The target is the regulatory protein RecX from Bacteroidota, and the sequence shown may be one domain of it. RecX proteins are best known for regulating the recombinase RecA. Structures and binding effects alike are computed inferences here, not observations.

Target sequence: MKTERAYSIEEAKRKLEGYCAYQDRCHKEVVAKLREMRMIPEAIDQIVVHLIQENFLNEERFAQSFARGKFSIKKWGRNRIVSELKQRNISKYNIATALKEIDPEDYLKTLDALAEKRLAQITERNPQKRKKKLADYLLYRGWESHLVYEKLKELVP

The starting design is a minibinder of 84 residues.

Starting design: MSRRTARVARRALRRAARLVSRRATPSQARVLARRAERQLRIAMDAMDDDPDFDPDDPETEELISAYVNVLKQVRALEEYAASQ

Predicted complex (target, then binder):
């Protein structure tokens, strides 16, 4: 456990298979895990190729799962989801595919519900300050400016 | 939120603000925007992971507002970088 015993390539493969099976992983996470295990670059390359070939590591699947989870559970807007996927070195193609996992109608309904819930929590009475607090919260969660400000016009005349 | 969370978020936001305020060429701006966005992510993750996160708390609202202000500057910097 706290031992510094080196992993063989085969031991590392088995460990990473479990790591990926537990939860979809991106390439960046897998490489970081292998570096933590003190694997040298050549071994890392071999193990990553293995994981891809055996479909333990699939960046399209990771991106889709990420987008679904962050939208459905955290209510993140697309800007935040895209930013997080870019930080994980996910390709533009896989980001585009991942965003298709979010139904456009569900997206707008979620924004409506989130905005109404937040507005009900804001005790500030000044209309301009209420607008700012609502806008800041929605923008912080990654919702697009044009959607946020249109929603503000609807909810805080 | 905890005092530790607030300290982490403030430090990250200050670092991001300094990065986006630098004078830069378009190619330098691309690097600065990426670094600033990483700092924004550190602040966001710290706040999201705190079980006492409360958007109605004045300190939390101040941090959210600062985050949004810096995010706007990051986006402006990205747009400048893309002007090449």
């Amino acid at each position: 456990m706290k031992t510094e015993r080196a992993y063989s390539i085969e031991e590392a493969k088995r460990k990473l298979e479990g790591y990926c099976a537990y939860q979809d992983r991106c390439h960046k996470e897998v490489v970081a895990k292998l570096r933590e295990m003190r694997m040298i670059p050549e071994a890392i390359d071999q193990i990553v190729v293995h994981l891809i070939q055996e479909n333990f590591l699939n960046e399209e699947r990771f991106a889709q799962s990420f987008a679904r989870g962050k939208f459905s559970i955290k209510k993140w807007g697309r800007n935040r989801i895209v930013s997080e996927l870019k930080q994980r070195n996910i390709s533009k193609y896989n980001i585009a595919t991942a965003l298709k996992e979010i139904d456009p109608e569900d997206y707008l309904k979620t924004l409506d519900a989130l905005a109404e819930k937040r507005l009900a929590q804001i005790t500030e009475r000044n209309p301009q300050k209420r607008k700012k607090k609502l806008a800041d919260y929605l923008l912080y969660r990654g919702w697009e400016s044009h959607l946020v400000y249109e929603k503000l016009k609807e909810l805080v005349p | 939120m905890s005092r530790r969370t607030a300290r982490v978020a403030r430090r990250a936001l200050r670092r991001a603000a300094r990065l986006v305020s630098r004078r830069a060429t378009p190619s330098q701006a691309r690097v600065l925007a990426r670094r600033a966005e990483r700092q924004l992510r550190i602040a966001m993750d710290a706040m999201d992971d705190d079980p006492d996160f409360d958007p109605d708390d004045p300190e939390t609202e101040e941090l959210i507002s600062a985050y949004v202000n810096v995010l706007k500057q990051v986006r402006a910097l990205e747009e400048y970088a893309a002007s090449q």

In its modelled complex, the binder lays helix 2, helix 3 and the loop between them against the target. On helix 2, Met44 and Met47 rest on the target's Tyr140, while Asp45 and Asp48 form salt bridges with the target's Arg80. Asp48 also hydrogen-bonds to Tyr140, and Arg41 lies against the target's Glu84 and Gln87. In the loop, Asp56 pairs with the target's Arg118, which also takes a hydrogen bond from or to the backbone of Pro55. On helix 3, Glu61 pairs with the target's Arg118 and Lys133, Ser65 hydrogen-bonds to Lys132 and Asp136, and Ile64, Tyr67 and Val68 cover the greasy patch around Tyr140. Each step below makes one replacement in the best design so far, called the parent.

Is Asp48 to Met, on helix 2 of the binder, an upgrade over the parent for binding?

Result: No, it is predicted to be a large downgrade, and the parent stays as it is. Asp48 holds the target's Arg80 through a salt bridge and Tyr140 through a hydrogen bond. With Met48 the model finds no reliable way to place the binder, so no new contacts can be read. A likely reason is that Met has no charge to offer Arg80.

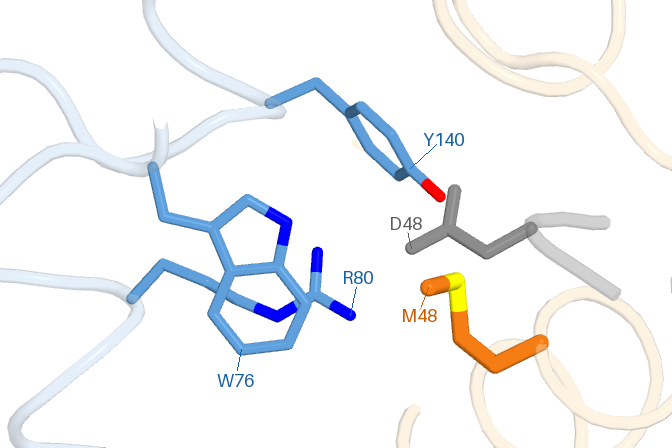
Asp48 to Met, with the old side chain in gray, the new one in orange, and the target's Trp76, Arg80 and Tyr140 in blue. The close-ups each come from a single predicted structure, whose polar contacts are dashed; some don't hold up in repeat predictions, and the text doesn't count them.

Would the Glu37 to Met variant, changed on helix 2, outcompete the parent for the target?

Result: Yes, plausibly it would; the predicted gain is plain, and Met37 joins the parent. Yet the contacts do not explain it. Glu37 only grazes the target's Ser83, and Met37 does the same. The replacement swaps a negative charge for a neutral, greasy side chain at the margin of the interface.

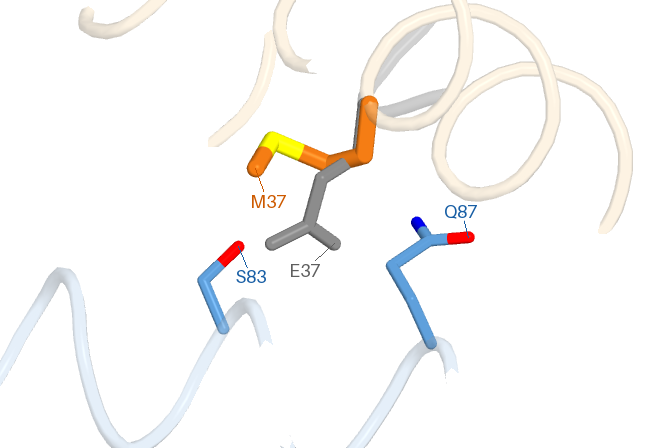
Glu37 to Met, shown with the target's Ser83 and Gln87.

Does Met44 to Gln, in the middle of the binding face of helix 2, favour or disfavour binding to the target?

Result: It is predicted to favour binding, by a plain margin, and Gln44 is carried forward. Met44 lies against the target's Arg80 and Tyr140. Gln44 keeps both of those contacts and adds two hydrogen bonds, one to Arg80 and one to the backbone of Tyr140. The gain probably comes from a polar side chain that can bond as well as fill space.

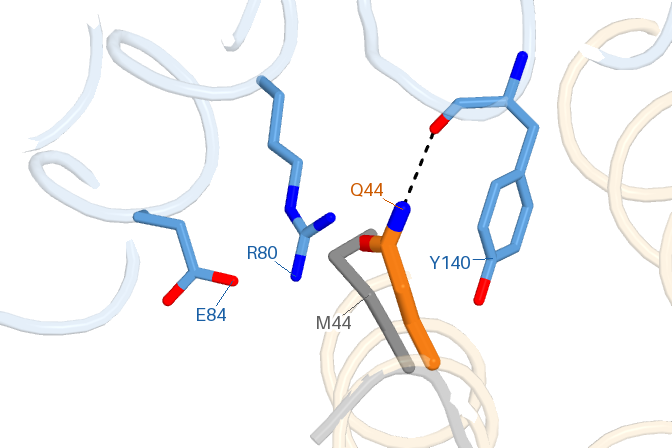
Met44 to Gln, shown with the target's Arg80, Glu84 and Tyr140.

Is Gln44 to Arg, at that same position, an upgrade over the parent?

Result: No, it is expected to be a downgrade, plain rather than large, so Gln44 stays. Arg44 still lies against the target's Arg80 and Tyr140, and it gains a salt bridge with Glu84. But both of Gln44's hydrogen bonds are gone, and two positive charges now sit close together, Arg44 and the target's Arg80. The new salt bridge apparently does not repay those costs.

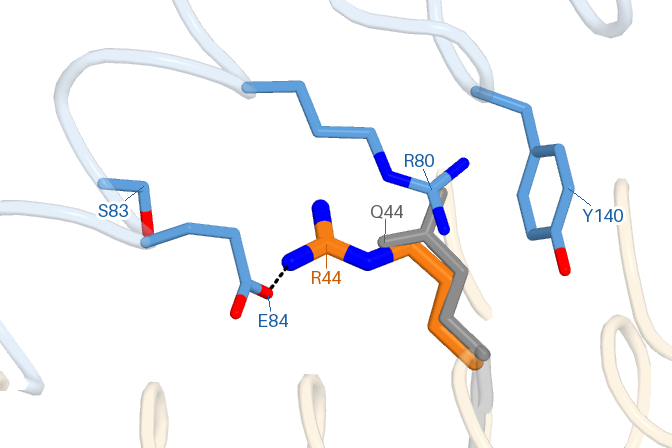
Gln44 to Arg, shown with the target's Arg80, Ser83, Glu84 and Tyr140.

Would the Tyr67 to Phe variant, changed on helix 3, outcompete the parent?

Result: Yes, plausibly it would, with a plain predicted gain, and Phe67 enters the parent. Both side chains lie against the target's Tyr140, so the aromatic contact survives. Only the hydroxyl goes, and it had no polar partner on the target, so losing it probably costs little. Elsewhere, the binder's Arg34 gains a hydrogen bond to the target's Asn89, which may contribute.

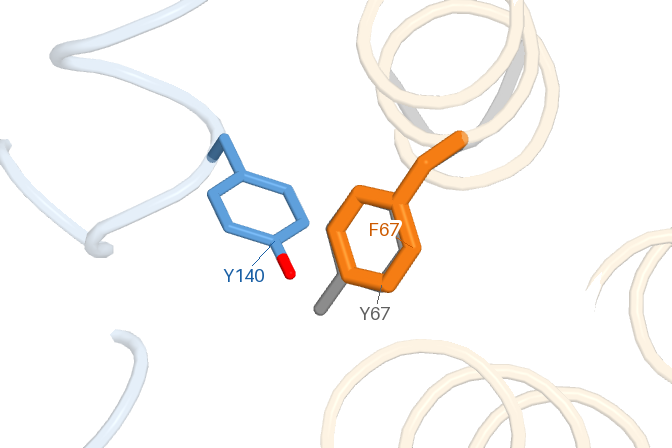
Tyr67 to Phe, shown with the target's Tyr140.

Does Phe67 to Met, which trades the aromatic ring for a flexible chain, favour or disfavour binding?

Result: It is predicted to disfavour binding strongly, and Phe67 is kept. Phe67 rests on the target's Tyr140. For the Met67 variant the model gives no trustworthy docking, so what Met67 would touch is unknown. Since Tyr and Phe both hold this place and Met does not, an aromatic ring seems to matter here.

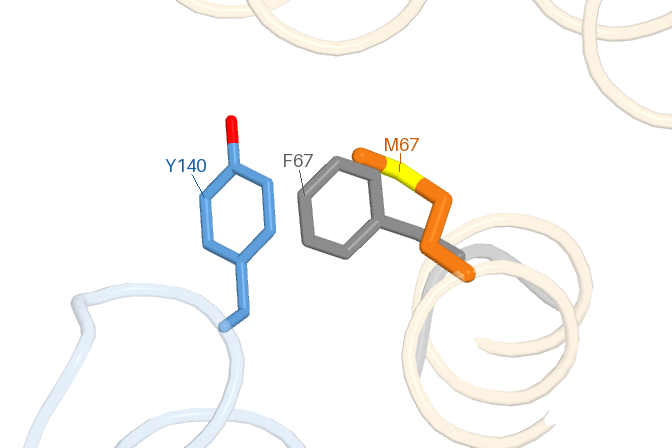
Phe67 to Met, shown with the target's Tyr140.

Is Asp48 to Tyr, back on helix 2, an upgrade over the parent?

Result: No, the prediction is a large downgrade, and Asp48 remains. In the parent, Asp48 still has its salt bridge with the target's Arg80 and its hydrogen bond to Tyr140. Tyr48 leaves the model without a dependable placement. Tyr is polar and aromatic but carries no negative charge, so it cannot replace the salt bridge, which is the likeliest reason for the loss.

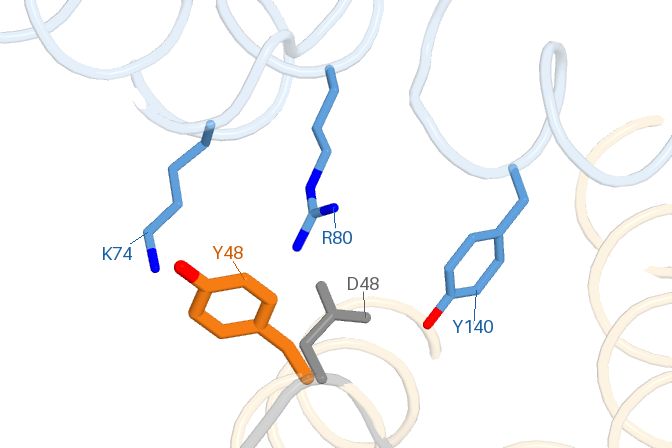
Asp48 to Tyr, with the variant laid onto the earlier design's pose, shown with the target's Lys74, Arg80 and Tyr140.

Would the Arg75 to Gln variant, changed on helix 3, outcompete the parent?

Result: Yes, plausibly it would; the predicted gain is plain, and Gln75 is carried forward. The local contacts give no clear reason. Arg75 has only a marginal touch on the target's Asn79, and Gln75 has no steady contact with the target at all. The one gain is elsewhere, where the binder's Asp48 now also lies against the target's Tyr140.

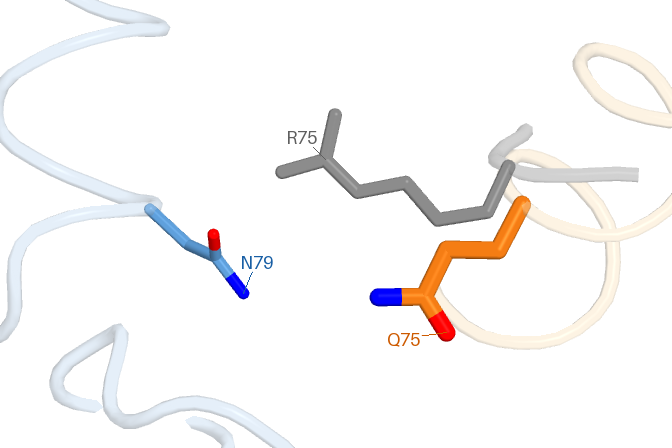
Arg75 to Gln, shown with the target's Asn79.

Does Gln44 to Asn, the same amide on a shorter side chain, favour or disfavour binding?

Result: It is predicted to disfavour binding, by a large margin, and Gln44 stays in the parent. Asn44 keeps its contact with the target's Arg80 and Tyr140 but loses the hydrogen bonds to Arg80 and to the backbone of Tyr140. The shorter side chain probably does not reach far enough to make them.

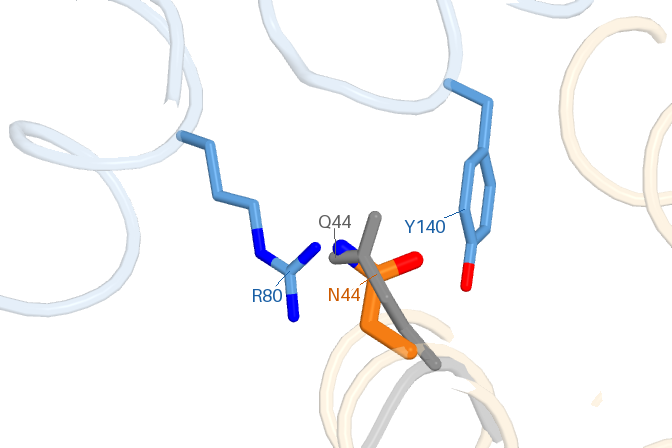
Gln44 to Asn, shown with the target's Arg80 and Tyr140.

Is Asp48 to Arg, which reverses the charge on helix 2, an upgrade over the parent?

Result: No, it is modelled as a large downgrade, and Asp48 stays. In the parent, Asp48 pairs with the target's Arg80, and both hydrogen-bonds to and lies against Tyr140. The Arg48 variant has no docking the model trusts. Placing a positive charge where the target presents Arg80 would be expected to repel rather than attract.

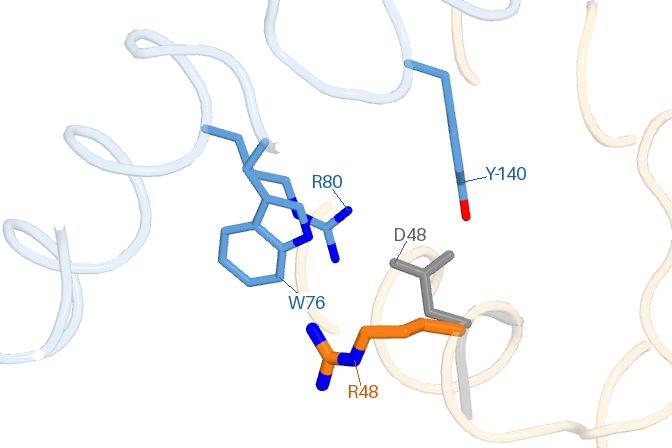
Asp48 to Arg, with the variant laid onto the earlier design's pose, shown with the target's Trp76, Arg80 and Tyr140.

Would the Val68 to Pro variant, changed within helix 3, outcompete the parent?

Result: No, plausibly it would lose, and by a large margin, so Val68 is retained. Val68 lies against the target's Asp136, Leu139 and Tyr140. With Pro68 the predicted complex is too uncertain to read any contacts. Proline tends to disrupt a helix, so the damage probably extends beyond this one side chain.

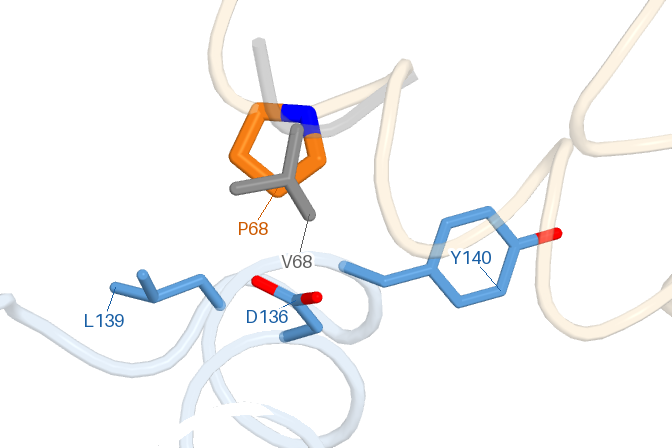
Val68 to Pro, shown with the target's Asp136, Leu139 and Tyr140.

Does Leu71 to Met, further along helix 3, favour or disfavour binding?

Result: It is predicted to do neither, and the parent keeps Leu71. Leu71 just brushes the target's Leu139, whereas Met71 rests against it more fully. The extra greasy contact brings no predicted benefit, perhaps because one greasy side chain is simply replacing another at the edge.

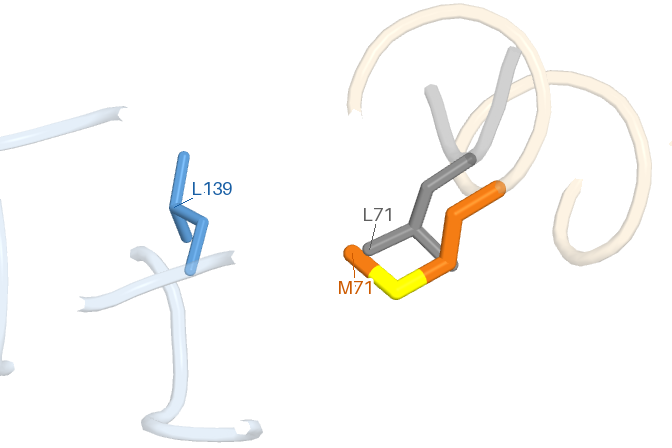
Leu71 to Met, shown with the target's Leu139.

Is Met37 to Ser, a small polar residue on helix 2, an upgrade over the parent?

Result: No, it looks like a sideways move in the prediction, and Met37 stays. In the current parent, Met37 lies against the target's Ser83. Ser37 gives that up for a faint touch on Gln87. Losing the contact without a predicted penalty suggests that it contributes little.

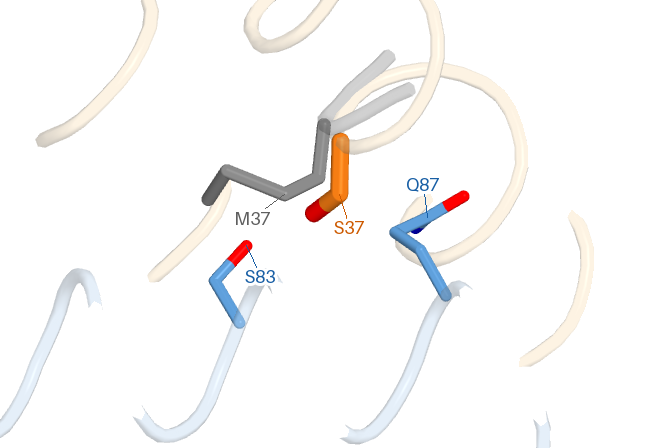
Met37 to Ser, shown with the target's Ser83 and Gln87.

Would the Gln44 to Leu variant, greasy where the parent is polar, outcompete it?

Result: No, plausibly it would lose, by a large predicted margin, and Gln44 remains. Leu44 still lies against the target's Arg80 and Tyr140, but it cannot form either of Gln44's hydrogen bonds, which is the likely cost. Elsewhere, the binder's Phe53 gains contact with Tyr140 while Asp48 loses its packing there.

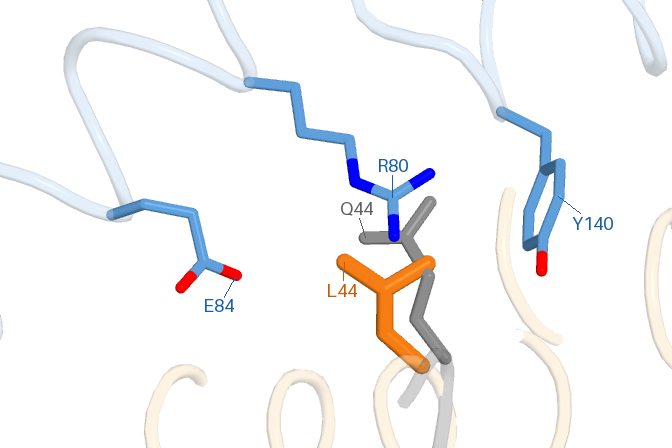
Gln44 to Leu, shown with the target's Arg80, Glu84 and Tyr140.

Does Met37 to Arg, long and positively charged, favour or disfavour binding?

Result: It is expected to do neither, so the parent still carries Met37. Arg37 grazes the target's Ser83 and Gln87, where Met37 has a firmer contact with Ser83 alone. No strong new interaction forms, which fits a position at the margin of the interface.

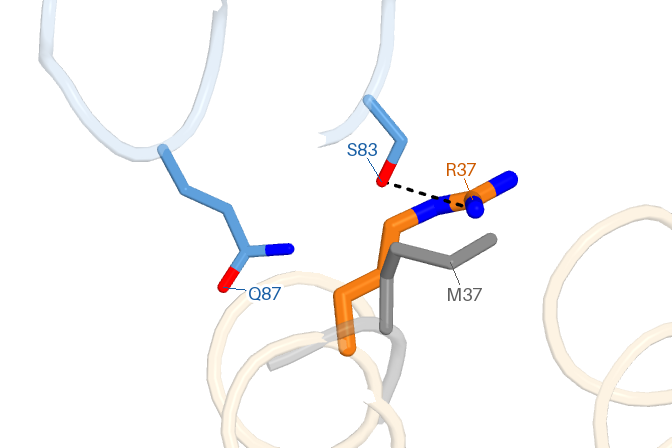
Met37 to Arg, shown with the target's Ser83 and Gln87.

Is Gln44 to Glu, nearly the same shape but negatively charged, an upgrade over the parent?

Result: No, it is predicted to be a large downgrade, and Gln44 is kept. Glu44 forms a salt bridge with the target's Arg80 and still touches Tyr140, but the hydrogen bond to Tyr140's backbone is lost. Asp48 also loses its packing on Tyr140. Charge pairing with Arg80 apparently cannot make up for what the neutral amide provides.

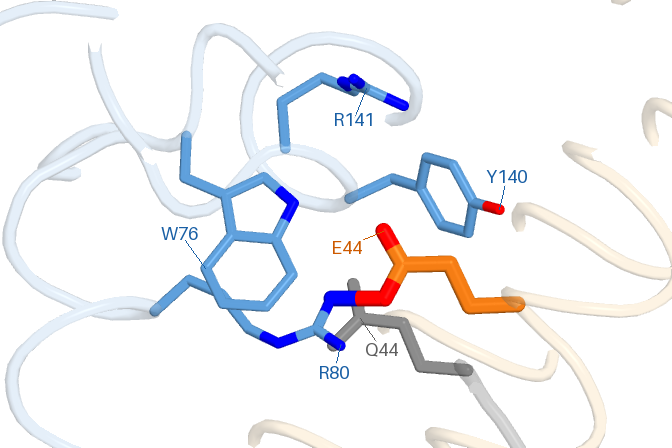
Gln44 to Glu, shown with the target's Trp76, Arg80, Tyr140 and Arg141.

The best design overall is therefore the parent carrying Met37, Gln44, Phe67 and Gln75. It is predicted to bind far better than the starting design, with a confidently modelled interface.

Final design: MSRRTARVARRALRRAARLVSRRATPSQARVLARRAMRQLRIAQDAMDDDPDFDPDDPETEELISAFVNVLKQVQALEEYAASQ

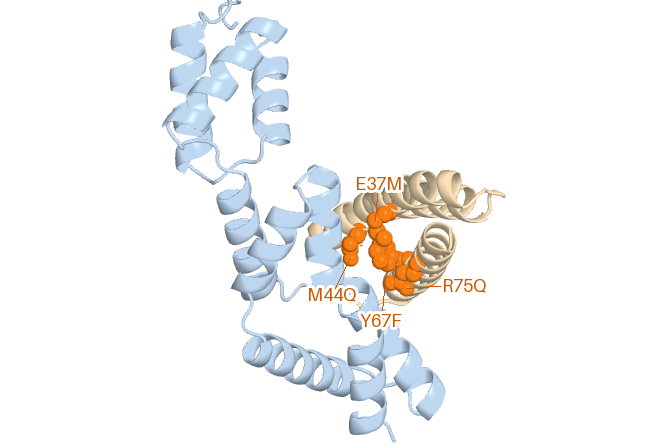
The whole final complex, with the target in pale blue, the binder in pale orange, and the side chains that differ from the start as orange spheres.

What does this target want from a binder? The predictions favor a polar, well-fitted helix 2 beside a greasy helix 3, both centred on the target's Tyr140.

At position 44 they favor Gln. Met, Arg, Asn, Leu and Glu all touch Tyr140, yet none also hydrogen-bonds to its backbone, and each is predicted to be worse than Gln. At position 48 they favor keeping Asp, whose negative charge suits the target's Arg80; Met, Tyr and Arg all fail there. At position 67 an aromatic side chain is favored, Phe over Tyr, and flexible Met is best avoided. At position 68 Val sits well against the target's Leu139 and Tyr140, and proline should be kept out of the helix.

The margins are more forgiving. At position 37, Met, Ser and Arg look equivalent. Glu appears less suitable, though the contacts do not show why. Leu and Met are interchangeable at 71. Gln is favored over Arg at 75, again without a clear reason.

Other positions were never varied, so their roles rest on modelled contacts alone. Asp56 and Glu61 place negative charges by the target's Arg118 and Lys133, Ser65 hydrogen-bonds to Lys132, and Met47 and Ile64 add greasy cover over Tyr140. Keeping these features is a reasonable default, not a tested rule.